# A nanobody against a YkgJ family cysteine cluster protein

The nanobody covers two main stretches of its target, a YkgJ family cysteine cluster protein from Oscillospiraceae. One is the N-terminal segment, rich in methionine and leucine. The other is a hydrophobic strand that runs into an acidic loop.

Target sequence: MTMLLNGLPIREVGMDEQVTYRCDCCGDCCRHVKDAIMLDSIDLCHLARHFNIPASEVIDRYASAVPLDESGYPIFLLNTAGPDDACVFLRNNRCTVQAAKPRACRLYPFTAGPGKKGRELRYYLCLEKPRHFTAGQIRVGSWLREHFSDEDRLFMTGEYDVIPELSKLLRSLPQTKQKRAMTSLLFFRYLSFDPMRPFLPQYAQNNRELMQALQYLASEKEEIT

Starting nanobody: QVQLQESGGGLEQAGDSLRLSCAASGLLFSFFAMGWFRQAPGKEREFVAYISGDGSRTYYTNSVKGRFTISRDNAKNTVYLQMNSLKPEDTAVYYCARPKNFLTIFDPDDADYWGQGTQVTVSS

This is the structural model for those sequences.
Amino acid sequence: MTMLLNGLPIREVGMDEQVTYRCDCCGDCCRHVKDAIMLDSIDLCHLARHFNIPASEVIDRYASAVPLDESGYPIFLLNTAGPDDACVFLRNNRCTVQAAKPRACRLYPFTAGPGKKGRELRYYLCLEKPRHFTAGQIRVGSWLREHFSDEDRLFMTGEYDVIPELSKLLRSLPQTKQKRAMTSLLFFRYLSFDPMRPFLPQYAQNNRELMQALQYLASEKEEIT
Amino acid sequence: QVQLQESGGGLEQAGDSLRLSCAASGLLFSFFAMGWFRQAPGKEREFVAYISGDGSRTYYTNSVKGRFTISRDNAKNTVYLQMNSLKPEDTAVYYCARPKNFLTIFDPDDADYWGQGTQVTVSS
């Protein structure tokens, strides 16, 4: 059954399914990708390490902030350029950051989403570029084992647990506290990572500290003026 | 808070045209994609048409391609569904919908913001 992820047609796939797919290095997966490639904190860390610059500089150079929803929770989308909305890392039909590709790009032609029960992921085939599906064969499970690590899975399931709670807390805060909340959120969710150290322990600690900070803000007595 | 309100439904004859409107509230209208879904009596809700936030991408279920056109006017916070060459099988309650957040998959079981629906009835 065809579904849509932010305007892109997708269908659910099983781990044992075989799909027709071959990368022919045409660069088409990196074109017409305006607002399609999210940079998560794990991606920012990989790129920061790759370029030997801070995550804040990666964001400043290569991404644009948009709100996830009415809570104002910020997400970062990879910039595009030119009339065909090509990824800023596309050059001569090749990715210039191949060794540090974002998770979404490593997983292509697949994407992942939340399972119906919590921690399991569901996987989908992206249908937008049909010429990639005329030759070759891959098995979904084999592709995911090669391109989608245990770290990636643990990160994504962590995000599906954490983001709804953060959005709920942000919505509960009075407008006078929103700027302080957003400052803490940006710091702990995106900026407070050493890219030379293991990611997941820092992710877990940062999430705990952020939740404590936001719960403290929510419990403060409101100023009368 | 996002509120969606459909209008423009009615009784039509096969071959006629009808235009549905969906008025949206909220500050982020032009950022979010919008979709039309429909539910016929005794059937599950199904996807009809989709339009990206800036209007540059559209997608249609096969049964309506070439007959229906989705559009949006971001200055008026409104999405439209132009339905031409109506058929009796187009009879349904039509809903506009917005995903819960930027990352939500549009799925009839999972969209978070729905209008109340507008009835379209097409007689033979």

Numbering is sequential along each chain and follows no antibody scheme. The binder's CDR2 covers the N-terminal segment around target Leu4, CDR1 lies against target Pro67 to Glu70, and CDR3 reaches both regions.

All structures and outcomes here are computed, with nothing measured in a laboratory. Each round mutates the parent sequence, meaning the best design so far, and is compared with it.

## Round 1: Arg98→Lys

With Arg98→Lys in CDR3, binding is expected to decrease. The arginine forms a salt bridge with target Glu70, whereas the lysine variant cannot be placed reliably. Charge alone seems insufficient, perhaps because the bridge needs arginine's reach and broad guanidinium group. Arg98 stays.

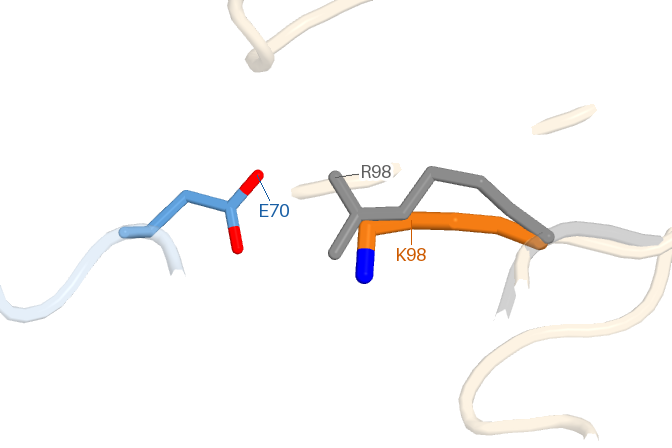
Arg98→Lys, laid onto the parent's pose beside target Glu70, with the old side chain gray, the new one orange and the target blue. Here and below, any dashes link polar atoms that lie close in one sampled model; the discussion ignores those that don't recur across predictions.

## Round 2: Phe102→Arg

Our model estimates that Phe102→Arg in CDR3 boosts binding. Phenylalanine rests against target Asn6, Leu68, Ile75 and Leu77. Arginine lies along target Val66, Leu68 and Ile75 and preserves the backbone hydrogen bond to Leu68, so an aromatic ring appears unnecessary. Elsewhere, binder Arg57 gains a salt bridge with target Glu128, while binder Tyr59 leaves target Leu4. Arg102 is carried forward.

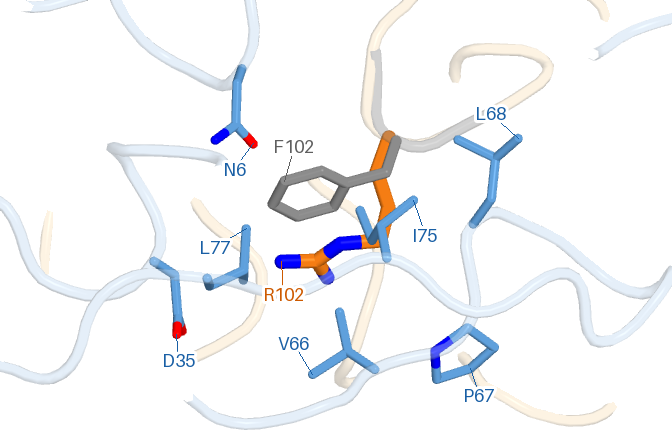
Phe102→Arg among target Asn6, Val66, Leu68, Ile75 and Leu77.

## Round 3: Ser52→Asn

The Ser52→Asn variant, modelled with the target, seems about as good a binder as its parent. Neither side chain makes a lasting contact from this CDR2 position, which may explain the indifference. Ser52 stays.

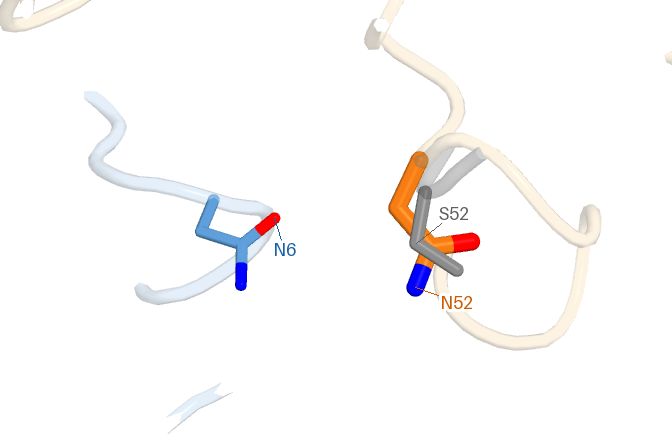
Ser52→Asn, shown with target Asn6.

## Round 4: Tyr50→Glu + Asn101→Ile

If Tyr50→Glu + Asn101→Ile is made, predicted binding is far poorer. In the parent, CDR2's Tyr50 lies against the target's N-terminal segment and hydrogen-bonds to its Gly7 backbone, while CDR3's Asn101 touches target Leu68 and Asp69. The variant has no dependable docked structure. A carboxylate beside target Leu4 is plausibly costly, but the two mutations cannot be separated. Both are dropped.

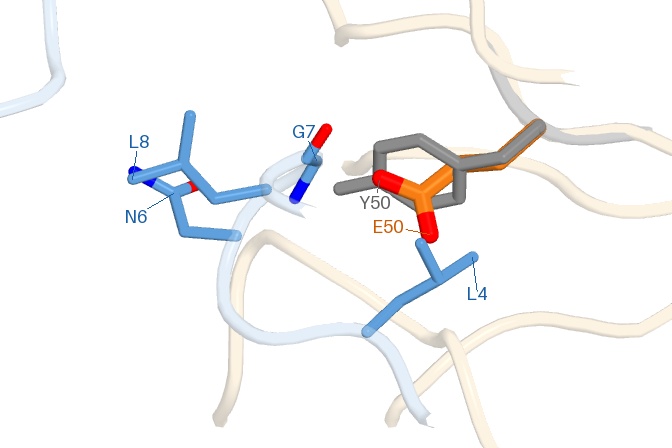
Tyr50→Glu, laid onto the parent's pose near target Leu4, Asn6 and Gly7.

## Round 5: Arg102→Val + Pro108→Glu

The CDR3 pair Arg102→Val + Pro108→Glu seems to help modelled binding. Valine gives up target Val66 and Ile75 but still touches Leu68 and bonds to its backbone. Glu108 reaches target Met1, where proline had no steady partner.

Binder Tyr59 also regains target Leu4, binder Phe47 meets target Thr2, and binder Arg57 trades its salt bridge for a hydrogen bond to the target's Asn6 backbone. Either mutation could be responsible, and both enter the parent sequence.

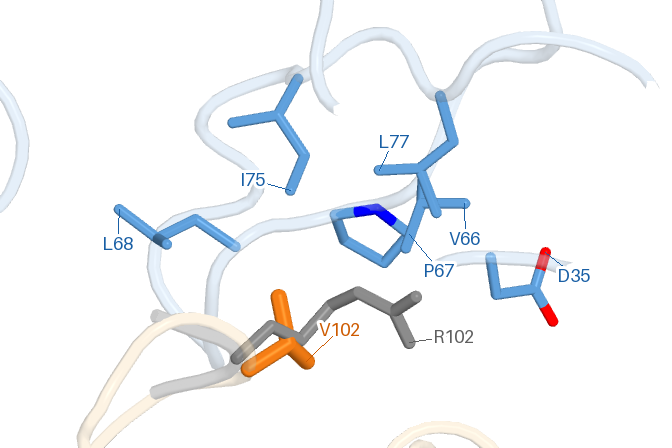
Arg102→Val, with target Val66, Leu68, Ile75 and Leu77.

## Round 6: Asn101→Tyr

Once Asn101→Tyr is introduced, binding is expected to increase. In this parent, asparagine touches only target Leu68, while tyrosine spans Leu68 and Asp69. Its broad ring probably covers the start of the acidic loop better. The gain comes even though binder Leu103 loses target Leu68 and Ile75, and binder Glu108 loses target Met1. Tyr101 is kept.

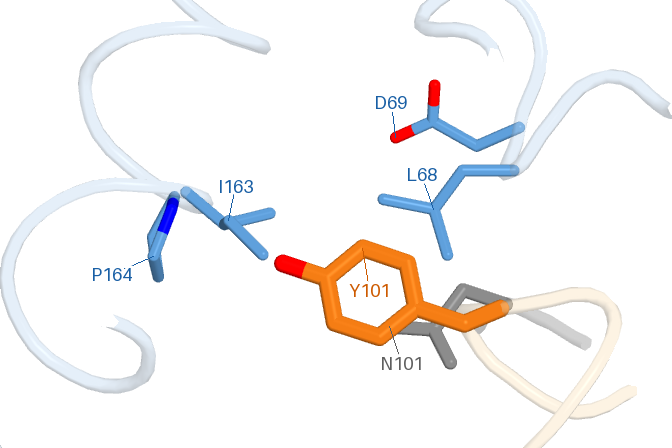
Asn101→Tyr, with target Leu68, Asp69, Ile163 and Pro164.

## Round 7: Leu28→Ile + Phe31→Ile + Tyr101→Leu

Our model estimates that Leu28→Ile + Phe31→Ile + Tyr101→Leu greatly diminishes binding. In CDR1, Ile28 keeps target Pro67 and Glu70 and adds Asp69, while Ile31 keeps target Pro67 but loses Val66. Binder Leu101 has the same partners as the tyrosine. These modest changes hardly explain so large a drop, although removing two aromatic rings may loosen the fit. The parent is unchanged.

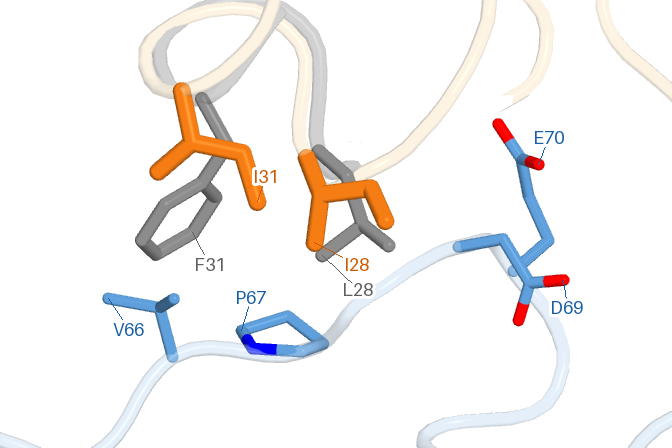
Leu28→Ile + Phe31→Ile, with target Val66, Pro67, Asp69 and Glu70.

## Round 8: Tyr50→Arg + Lys100→Arg

Modelled in the complex, Tyr50→Arg + Lys100→Arg looks like a much weaker binder. Arg50 still touches target Leu4 but loses both the contact and the hydrogen bond with Gly7. In CDR3, either residue at position 100 only grazes the target. The nanobody shifts, and its Arg57 no longer rests against target Asn6. Losing Tyr50 is the likelier cause, consistent with round 4, though neither round isolates it. Both mutations are discarded.

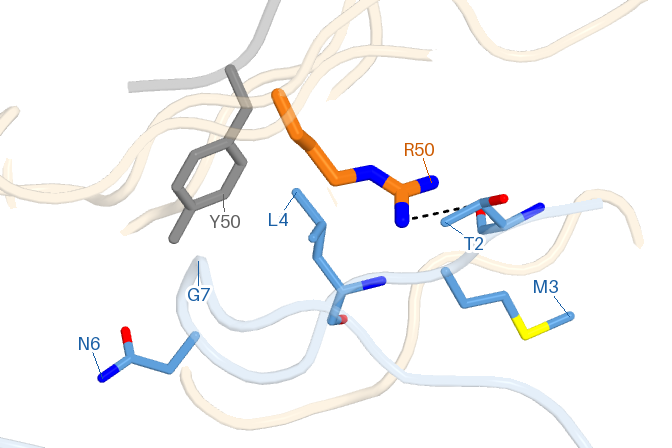
Tyr50→Arg, with target Leu4, Asn6 and Gly7.

## Round 9: Phe31→Leu + Arg98→Asn + Ile105→His

With Phe31→Leu + Arg98→Asn + Ile105→His, binding is predicted to be far poorer. The parent's Phe31 covers target Val66 and Pro67, its Arg98 pairs with target Glu70, and its Ile105, in CDR3, sits against target Ile10 and Tyr124. No reliable placement emerges for the variant. The lost ring, the lost charge or the more polar histidine could each contribute, and none is kept.

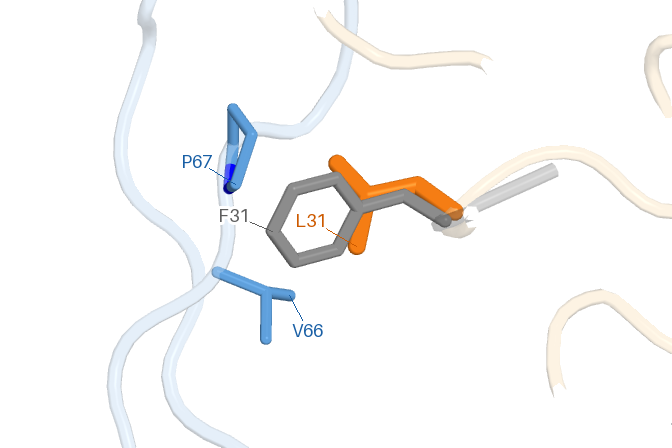
Phe31→Leu, laid onto the parent's pose beside target Val66 and Pro67.

## Round 10: Phe31→Glu + Tyr59→Ile

Phe31→Glu + Tyr59→Ile seems to hurt computed binding badly. Glu31 loses hold of target Val66 and Pro67, a nonpolar patch that presumably offers a carboxylate little in return for shedding water. In CDR2, Ile59 keeps target Leu4 but exchanges Thr2 and Pro9 for Gly7. Either change may matter, and the parent stands.

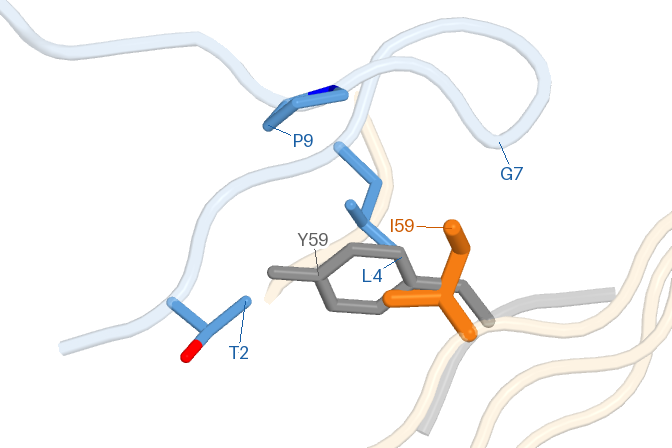
Tyr59→Ile, with target Thr2, Leu4, Gly7 and Pro9.

## Round 11: Tyr101→Arg + Tyr113→Trp

For Tyr101→Arg + Tyr113→Trp, binding is expected to fall. Despite its positive charge, Arg101 loses target Asp69 and retains only Leu68. At the end of CDR3, Tyr113 brushes target Glu70 and Arg171, whereas tryptophan finds no stable partner. This fits a preference for tyrosine at 101 without proving it. Neither mutation is adopted.

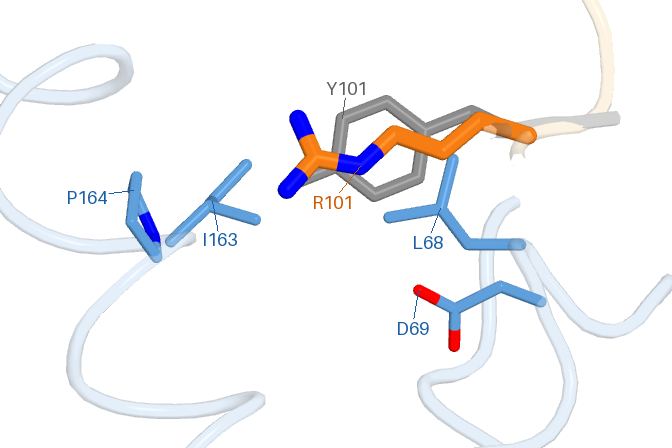
Tyr101→Arg, with target Leu68, Asp69, Ile163 and Pro164.

## Round 12: Asp54→Asn + Asp107→Ser + Asp112→Gly

Our model estimates that Asp54→Asn + Asp107→Ser + Asp112→Gly improves binding. In CDR2, Asn54 gives up a salt bridge with target Lys34 but also removes a negative charge close to target Asp35. In CDR3, Ser107 touches target Met3 as aspartate did, and position 112 has no steady contact either way. Binder Leu103 gains target Ala36.

Shedding three carboxylates may ease repulsion from the target's acidic residues, though no single mutation can be credited. All three are carried forward.

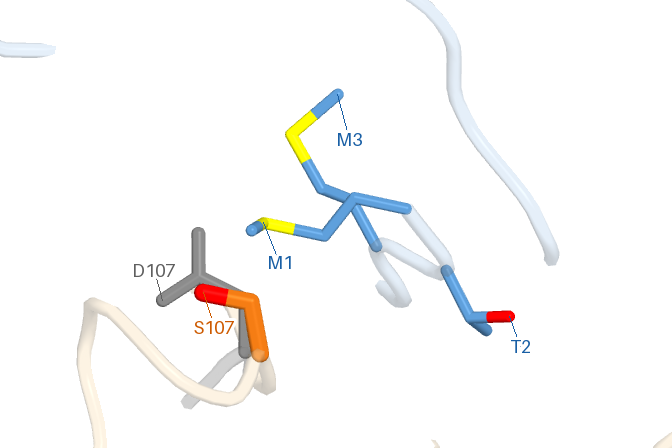
Asp107→Ser, with target Met1, Thr2 and Met3.

## Round 13: Glu108→Phe

The modelled Glu108→Phe variant appears to be a weaker binder. Phenylalanine reaches target Met1, while glutamate has no consistent contact in this parent, so the contacts do not explain the loss. The position may be too exposed to suit a large hydrophobic ring. Glu108 stays.

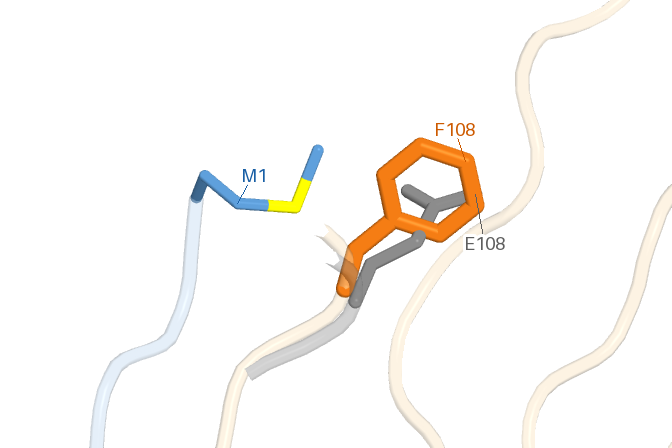
Glu108→Phe beside target Met1.

## Round 14: Ser107→Ile

If Ser107→Ile is made, binding is predicted to be much poorer. Both residues touch target Met3, and binder Tyr50 even gains target Asn6, so the contacts offer no clear cause. One possibility is that the bulky, branched side chain strains the neighboring backbone hydrogen bond between binder Phe106 and target Leu4. Ser107 stays.

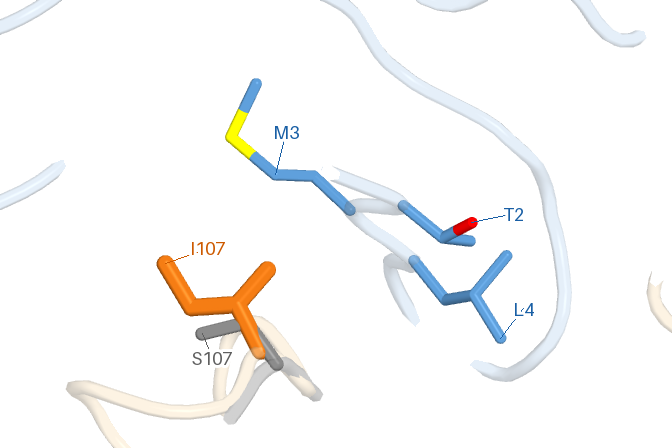
Ser107→Ile, with target Thr2, Met3 and Leu4.

## The resulting design

The best design comes from round 12 and is predicted to bind far better than the start. It carries Asp54→Asn + Asn101→Tyr + Phe102→Val + Asp107→Ser + Pro108→Glu + Asp112→Gly.

Final nanobody: QVQLQESGGGLEQAGDSLRLSCAASGLLFSFFAMGWFRQAPGKEREFVAYISGNGSRTYYTNSVKGRFTISRDNAKNTVYLQMNSLKPEDTAVYYCARPKYVLTIFSEDDAGYWGQGTQVTVSS

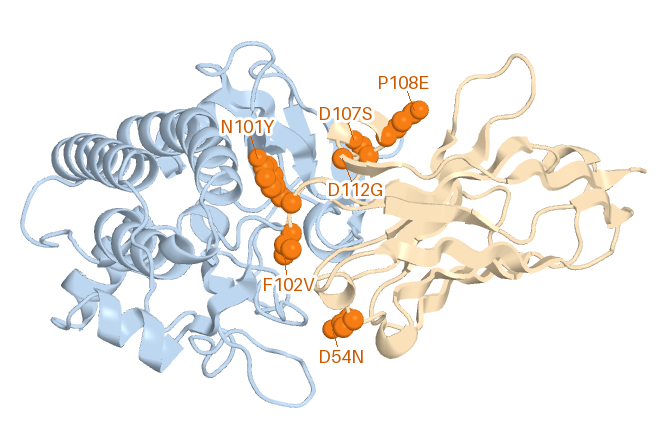
The final complex, with the target pale blue, the binder pale orange and side chains that differ from the start as orange spheres.

## What this target wants from a binder

At the strand and acidic loop, the predictions favor arginine at binder position 98, paired with target Glu70, and tyrosine at 101, across target Leu68 and Asp69. Single mutations support both. Binder position 102 bonds to the target's Leu68 backbone with every side chain tried, and a compact valine suffices. Phenylalanine at 31 appears to suit target Val66 and Pro67, though it is only ever changed alongside other residues.

Along the N-terminal segment, the predictions favor keeping binder Tyr50, Tyr59 and the hydrophobic Ile105, with the same caveat. The backbone of binder Phe106 pairs with target Leu4, and the best design has a small, polar serine next to it at 107, along with fewer aspartates overall.

The predictions argue against replacing binder Arg98, even with lysine, against charged residues in place of the interface aromatics at 31, 50 and 101, and against bulky hydrophobic side chains at 107 and 108.